# Substitutions in a minibinder against a Marinomonas STAS domain-containing protein

Target, a STAS domain-containing protein from Marinomonas: MEKSMSEMCHWKAPTTLTIYEVSELPDVLSDIATRGDAWSMDLADLSEIDSCGCQLLMLIRHAATLSAKSLEFINVDTALRQQLSLFGADTIFESALPQAESPKQMTI

Starting binder: SLKELIMKVKDLFRSWAKVAKKGKPSEDEADEFARGNVDILMEMADSTDDPEDKKMYLKFAMQFSNPKVKKEFIEKYN

Predicted structure:
């Protein structure tokens, strides 16, 4: 039973998340799809993002949802939220909950 | 499938990174990237049951698109 791990997997965004970093980071999407039960995505160091980086964050959230994983972005500051709002993507940072079994309320 | 979507994203972003490294993209290269992005975002929107995520994906596609791709997208919305 304890072998279920309930592993909180952790990922930390680099300082810069643009087309150059994003083209090399798709492995995180594969990891979310296959490993762990919950993911914590730490954005504390992230200070520069373009639309491709924003799309990667959307895909991270999307992959967790489709894989029945919970996902949370942490350490999201106000400047980053405002920047994502300009891309039309400010709801990325709302908690992603698995669709498979959530009959009443969050238990994560 | 999610694996196929991840592969599309890899191919698209890798291709665009090459264009960005070469300097100014041609109009055709920019159109191709914009279409690829919209295709990915539409696929994401079609595969989610969350109406707020669907709205976000479509909104981002509009923000990101060039005029030709926007026109096709808006026509589909109407």
């Amino acid at each position: 039973m304890e072998k279920s791990m309930s592993e909180m997997c952790h990922w930390k965004a680099p300082t810069t998340l643009t087309i150059y970093e994003v083209s090399e980071l798709p492995d995180v999407l594969s990891d979310i799809a296959t490993r762990g039960d919950a993911w914590s995505m730490d954005l504390a160091d992230l200070s520069e993002i373009d639309s491709c980086g924003c799309q990667l964050l959307m895909l991270i959230r999307h992959a967790a949802t489709l894989s029945a994983k919970s996902l949370e972005f942490i350490n999201v500051d106000t400047a980053l939220r405002q920047q994502l709002s300009l891309f039309g993507a400010d709801t990325i940072f709302e908690s992603a909950l698995p669709q498979a079994e959530s009959p009443k309320q969050m238990t994560i | 499938s999610l694996k196929e979507l991840i592969m599309k994203v890899k191919d698209l972003f890798r291709s665009w990174a090459k264009v960005a490294k070469k300097g100014k993209p041609s109009e055709d290269e920019a159109d191709e990237f914009a279409r690829g992005n919209v295709d990915i975002l539409m696929e994401m929107a079609d595969s989610t049951d969350d109406p707020e995520d669907k709205k976000m994906y479509l909104k981002f596609a509009m923000q990101f698109s060039n005029p030709k791709v926007k026109k096709e997208f808006i026509e589909k919305y109407n």

Binding was never measured, and all structures and outcomes here were computed predictions.

## Step 1: A20->W + D50->T + D53->G

In the binder, A20 on helix 1 rested against target Y20, loop residue D50 grazed target R61, and D53 on helix 3 formed a salt bridge with that arginine. With these substitutions, predicted binding came out weaker than for the parent sequence.

W20 still met target Y20, but T50 and G53 made no lasting contact. Losing the acidic partner of target R61 probably hurt, and glycine tends to loosen helices, though no substitution was isolated.

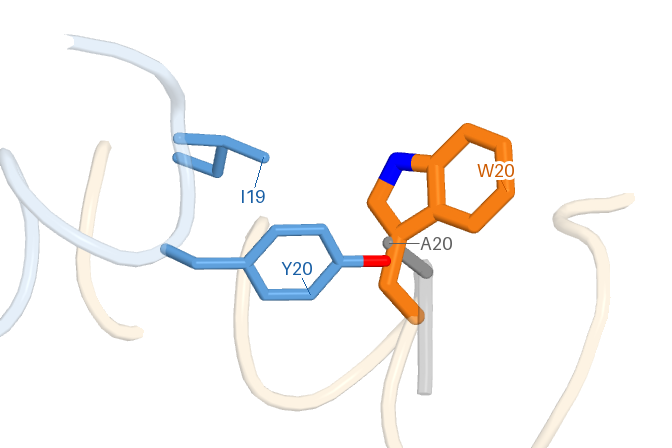
A20->W beside target I19 and Y20, with the old side chain gray, the new one orange and target residues blue. Throughout, dashed lines are the polar contacts of just the one model drawn; some don't hold up in repeat predictions, and the text doesn't count them.

## Step 2: V9->I + D53->E + K59->R

Binder V9 on helix 1 lay against target L59. On helix 3, D53 paired with target R61 and K59 leaned on target G88. The thing to know about this set is that it weakened the modelled interaction.

The existing contacts survived, and R59 added a hydrogen bond to the backbone of target G88. The contacts did not explain the decline, although the larger I9 may have crowded target L59.

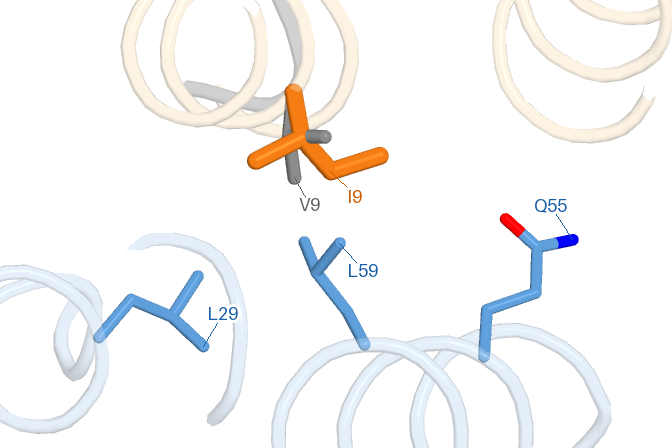
V9->I with target L29, Q55 and L59.

## Step 3: F33->H

F33, on the binder's helix 2, covered target C52. The predicted binding verdict was steady, and the parent sequence was retained.

H33 only brushed the cysteine. A flat ring may have filled enough of the same space despite being more polar.

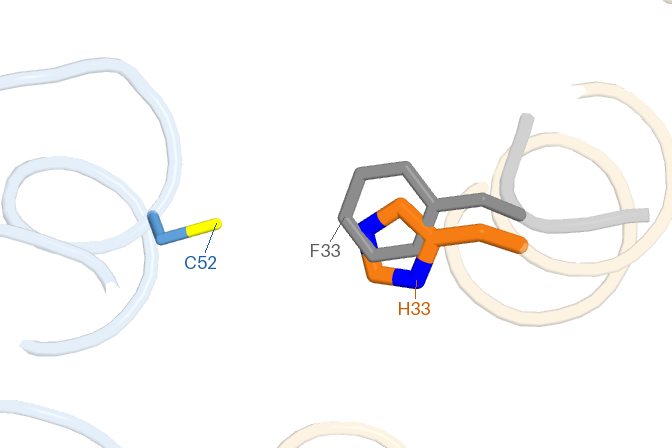
F33->H with target C52.

## Step 4: I6->A + A20->S + L41->F

On binder helix 1, I6 met target L29 and A20 met target Y20, while L41 on helix 2 skimmed target Q55 and M58. Predicted binding worsened sharply.

A6 still reached target L29, but S20 only grazed target I19 and Y20. F41 pressed against target Q55 and M58, while binder F60 lost target S51 and Q55, and binder F64 lost target S51. The new ring may have displaced helix 3, or the smaller and more polar residues may have weakened helix 1's hold.

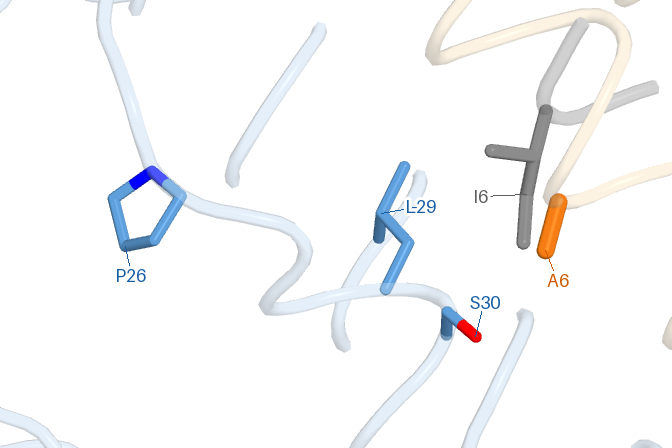
I6->A with target P26, L29 and S30.

## Step 5: S47->T + Q63->R + F73->E

Binder S47 on helix 2 hydrogen-bonded to target H62. Q63 on helix 3 bonded to the backbone of target L86 and lay against target F87, while F73 on helix 4 had no stable partner on the target. With this set, computed binding came out stronger, and the variant became the parent sequence.

T47 preserved the bond to target H62, and R63 kept target F87 but gave up the backbone bond. E73 hydrogen-bonded to target S51, from which binder F64 withdrew, and binder Y77 reached target I19. Helix 4 may have settled closer to the target, but the gain could not be assigned to one substitution.

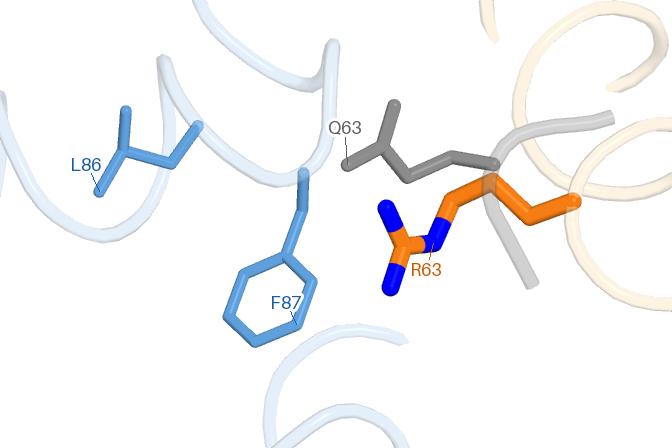
Q63->R with target L86 and F87.

## Step 6: F64->E

Binder F64 on helix 3 now had only slight contact with target S51. Its substitution left the predicted interaction essentially alone and was not kept.

E64 was just as marginal. Binder K70 gained a hydrogen bond to target S51, while binder Y77 lost target I19. The ring at position 64 apparently contributed little.

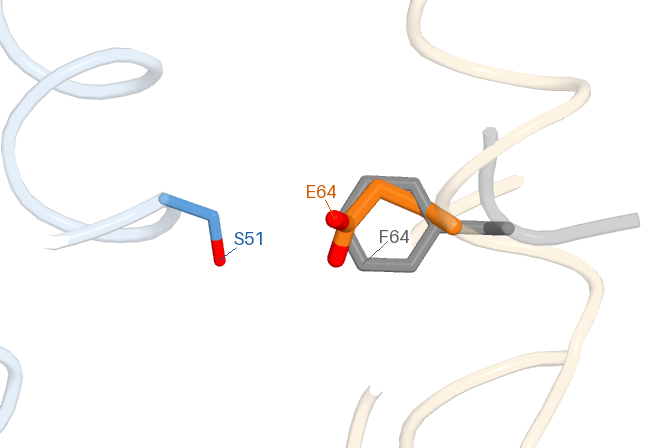
F64->E with target S51.

## Step 7: L2->M + F13->L + F60->E

On binder helix 1, L2 touched target A33, A63 and L66, and F13 nestled among target I19, V22, S23, Q55 and L59. F60 on helix 3 sat among target S51, C54, Q55, M58 and F87. The verdict on modelled binding was much worse.

M2 exchanged target A33 for H62. L13 retained only target V22 and S23, and E60 only target M58. Removing both central rings, and putting a charge in a largely nonpolar site, probably accounted for much of the loss.

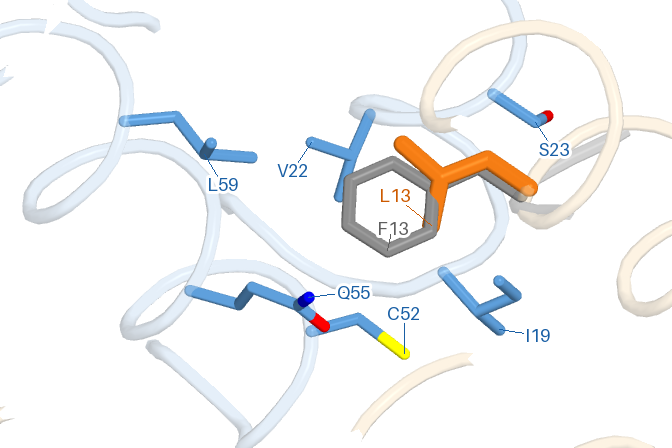
F13->L with target I19, V22, S23, C52, Q55 and L59.

## Step 8: F13->W

Binder F13 occupied the hollow lined by target I19, V22, S23, Q55 and L59. With tryptophan there, predicted binding held, and the parent sequence stayed.

W13 preserved those contacts and also reached target L56. The site seemed to accept either large aromatic residue, without rewarding the extra bulk.

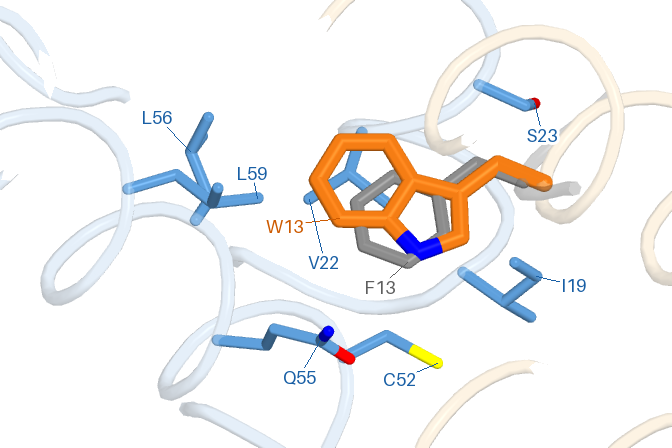
F13->W with target I19, V22, S23, C52, Q55, L56 and L59.

## Step 9: K76->R

K76 on binder helix 4 made glancing contact with target S51. With K76->R, computed binding came out about equal to the parent sequence, which remained in place.

R76 hovered near target I49, D50 and F87 without engaging them firmly, so the exchange probably traded one loose contact for others.

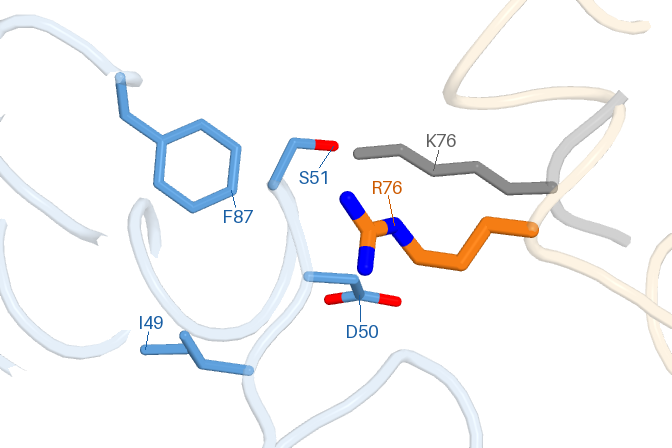
K76->R with target I49, D50, S51 and F87.

## Step 10: V9->A

Binder V9 sat against target L59, one helical turn from binder F13. This substitution strengthened the predicted interaction and was carried forward.

A9 itself made lighter contact, but binder L5 now reached target L59 and binder A17 reached target I19. Binder K10 shifted from target P26 toward D27, and binder N37 lost its hydrogen bond to target Q55. A smaller side chain may have let helix 1 seat better, consistent with the decline of the isoleucine-containing variant in step 2.

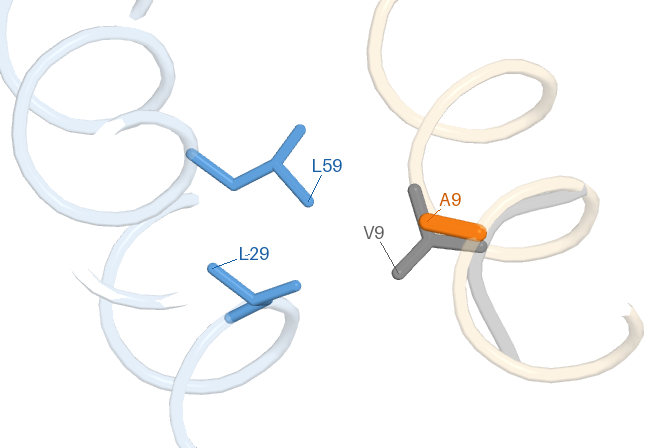
V9->A with target L29 and L59.

## Step 11: K76->R

In the new parent sequence, binder K76 formed a salt bridge with target D50. The predicted verdict for arginine in this setting was steady, and lysine was retained.

R76 lay against target D50 without the salt bridge. That particular pairing seemed dispensable, at least while a positive charge stayed nearby.

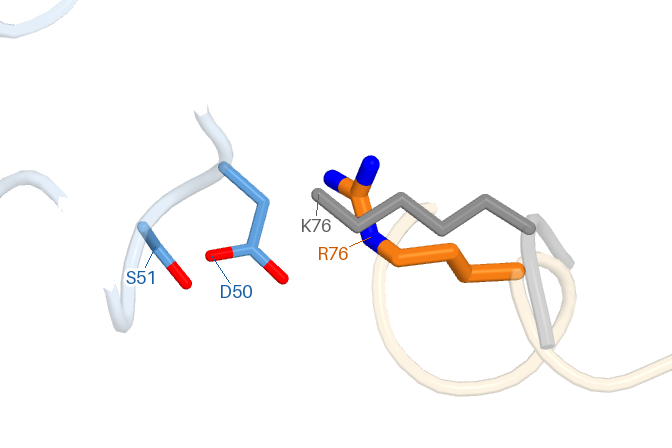
K76->R with target D50 and S51.

## Step 12: A20->V

Binder A20, on helix 1, presented its methyl group to target Y20. Modelled binding with A20->V improved, making this the parent sequence.

V20 kept the same partner, while binder L5 slipped off target L59. Valine probably covered the tyrosine better than alanine had. Tryptophan and serine had been tried only alongside other substitutions, so their individual effects remained uncertain.

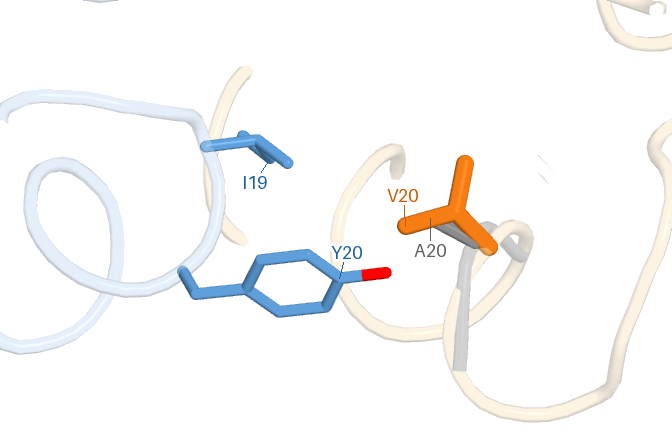
A20->V with target I19 and Y20.

## Step 13: E52->K

E52 on binder helix 3 grazed target T91. With the charge reversed, predicted binding came out about level with the parent sequence, and the substitution was dropped.

K52 formed a salt bridge with target E94. Such pairs at an interface's edge often add little, because water competes for both charges, and that may have applied here.

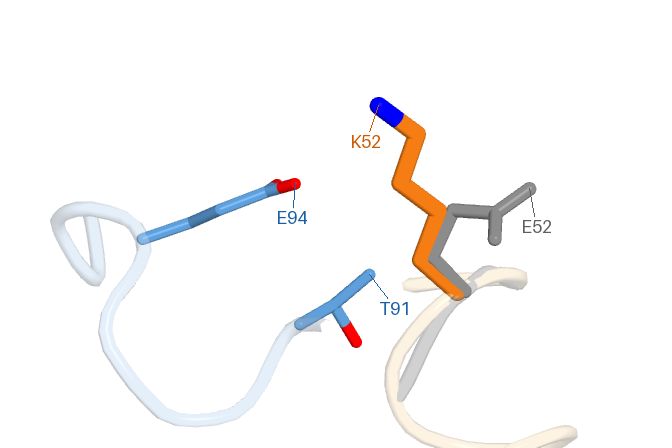
E52->K with target T91 and E94.

## Step 14: I6->L + M56->L + F64->Y

Binder I6 touched target L29, M56 on helix 3 lay across target M58, A89 and I92, and F64 had no consistent target contact. Together, the substitutions weakened the computed interaction.

L6 added target A63, L56 kept the methionine's partners, and Y64 skimmed target S51. At target Q55, binder N37 regained its hydrogen bond while binder F60 lost contact. That shift may have mattered, but the contacts offered no clear explanation.

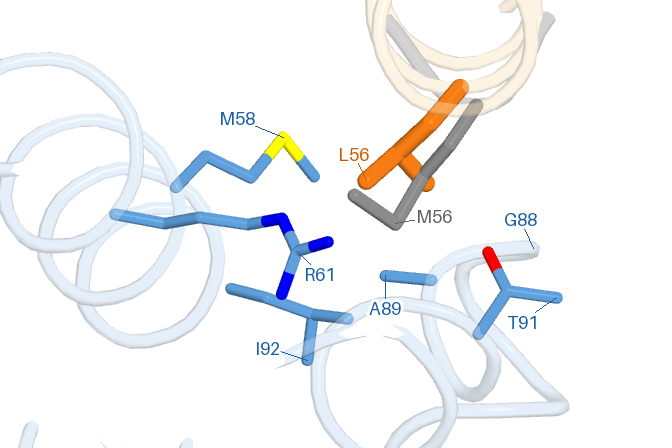
M56->L with target M58, R61, G88, A89, T91 and I92.

## Step 15: L2->N + T48->Y + Y57->M

Binder L2 rested on target A63 and L66, and loop residue T48 lightly touched target H62 and Q99. Y57 on helix 3 lay against target M58 and H62 and hydrogen-bonded to the histidine. The predicted binding verdict was far worse.

The variant could not be placed reliably on the target, so its contacts were unknown. Plausible causes included a polar residue on the nonpolar patch at position 2, new bulk in the loop, and loss of the ring and hydroxyl of Y57.

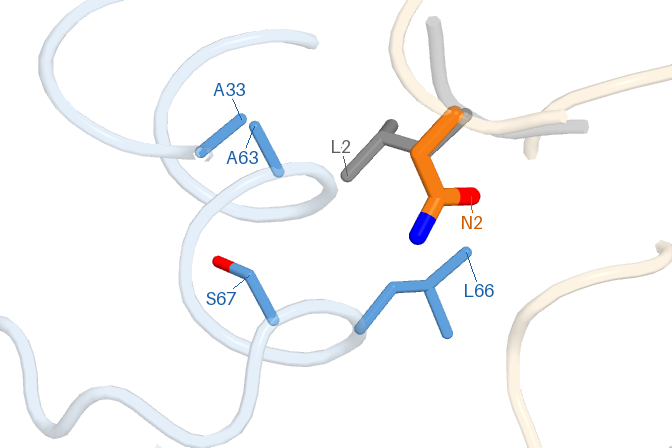
L2->N, with the variant laid onto the parent sequence's pose, beside target A33, A63, L66 and S67.

## Step 16: R14->K + E52->K + K68->E

Binder R14 on helix 1 brushed target S23, E52 brushed target T91, and K68 on helix 4 made no sustained contact. Predicted binding held, and the parent sequence was unchanged.

K14 stayed marginal, E68 found no target partner, and K52 again paired with target E94. As in step 13, peripheral charges appeared to matter little.

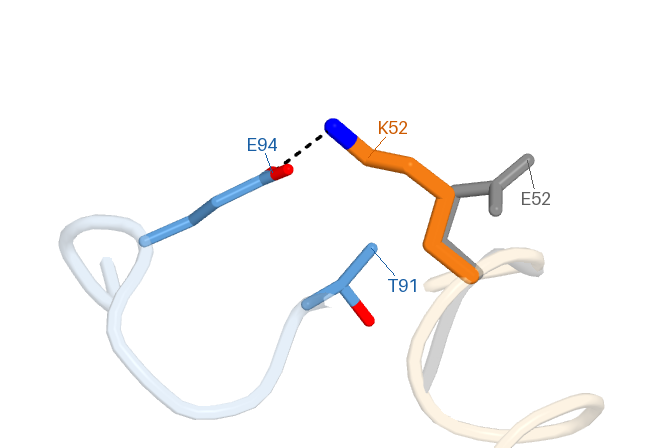
E52->K with target T91 and E94.

## Step 17: F33->V

Binder F33 on helix 2 still covered target C52. With F33->V, modelled binding came out much weaker than for the parent sequence.

V33 had no lasting target contact. Binder F13 lost target I19 and Q55, and binder A17 lost target I19, while binder L2 and L5 gained contacts, suggesting that helix 1 had tilted. Since histidine had been tolerated with little contact to target C52, a ring here probably served to support the neighbouring interface.

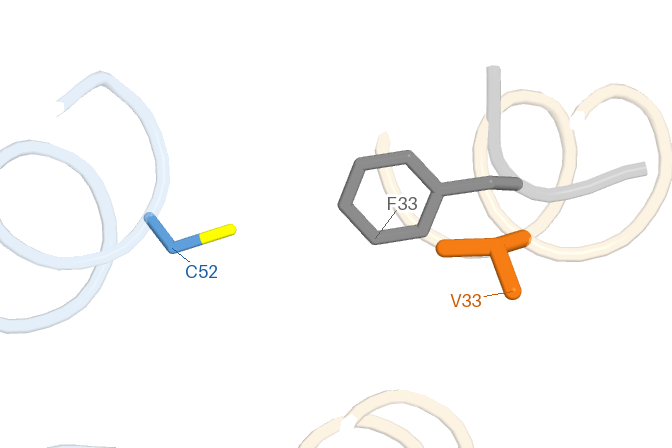
F33->V with target C52.

## Step 18: I40->S

I40 on binder helix 2 only skirted target Q55 and L59. Replacing it with serine weakened the predicted interaction.

S40 was similarly distant, but binder F13 again lost target I19 and Q55, moving toward target L56, and binder A17 lost target I19. Binder L5 and W16 picked up target H62 and V22, respectively. The isoleucine's nonpolar bulk may have held helix 1 in position.

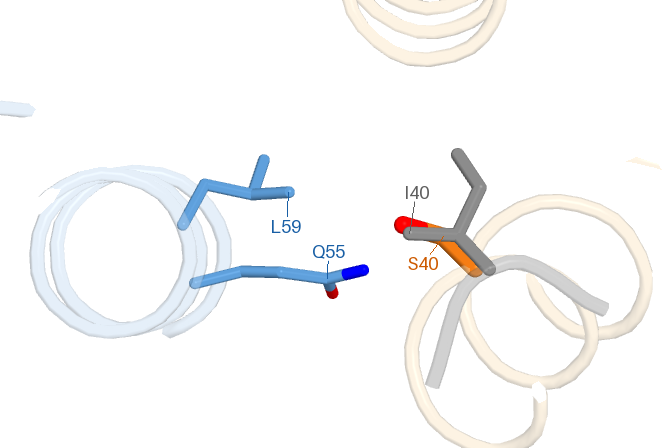
I40->S with target Q55 and L59.

## Step 19: V20->T + M44->V + R63->I

Binder V20 met target Y20, M44 on helix 2 spanned target M58, L59 and H62, and R63 lay against target F87. The verdict on computed binding was worse.

T20 hydrogen-bonded to target Y20 and I63 kept target F87, but V44 reached only target H62. Binder N37 and T48 gained hydrogen bonds, while binder A17, D53 and Y57 lost packing against target I19, R61 and H62, respectively. The added polar contacts apparently did not compensate for lost packing, with the shortened residue 44 a likely but unproven contributor.

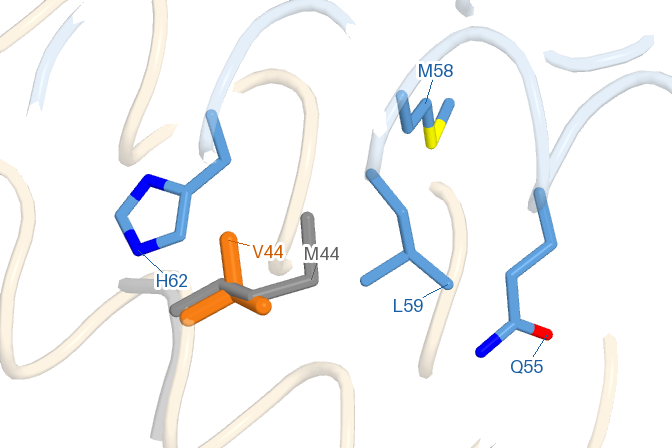
M44->V with target Q55, M58, L59 and H62.

## Final design

The best design came from step 12 and carried V9->A + A20->V + S47->T + Q63->R + F73->E. Its predicted binding was far better than that of the starting binder, and its interface was modelled with confidence.

Final binder: SLKELIMKAKDLFRSWAKVVKKGKPSEDEADEFARGNVDILMEMADTTDDPEDKKMYLKFAMRFSNPKVKKEEIEKYN

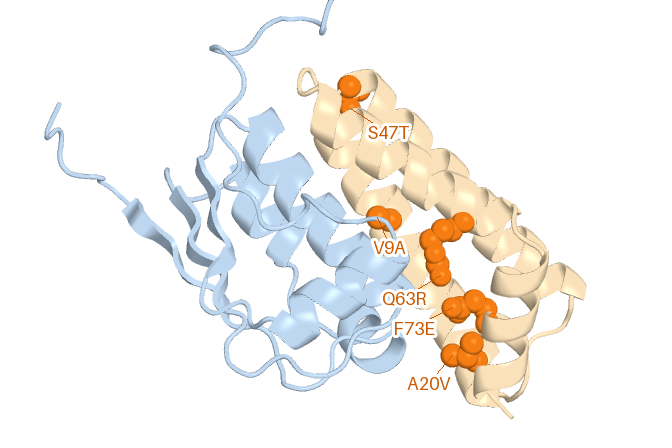
The final complex, with the target pale blue, the binder pale orange and side chains that differ from the start as orange spheres.

## What the predictions favored for this target

The predictions favored a nonpolar centre built on aromatic binder residues: phenylalanine or tryptophan at 13 against target I19, V22, Q55 and L59, and a ring at 33 near target C52. Binder F60, against target C54, M58 and F87, and M44 and Y57, around target M58 and H62, also appeared important, though they were changed only in combinations.

Along binder helix 1, the models preferred alanine at 9 facing target L59 and valine at 20 facing target Y20, with nonpolar L2 and I6 retained. Bulk at binder position 40 mattered despite little direct contact. At the rim, the best design paired binder K10 with target D27, T47 with target H62 and D53 with target R61. Its T47, R63 and E73 were supported only as a set.

Charge changes at binder positions 52, 64 and 68 brought no predicted gain. The changes to avoid were shrinking the aromatic or supporting residues, and trading nonpolar packing for extra hydrogen bonds.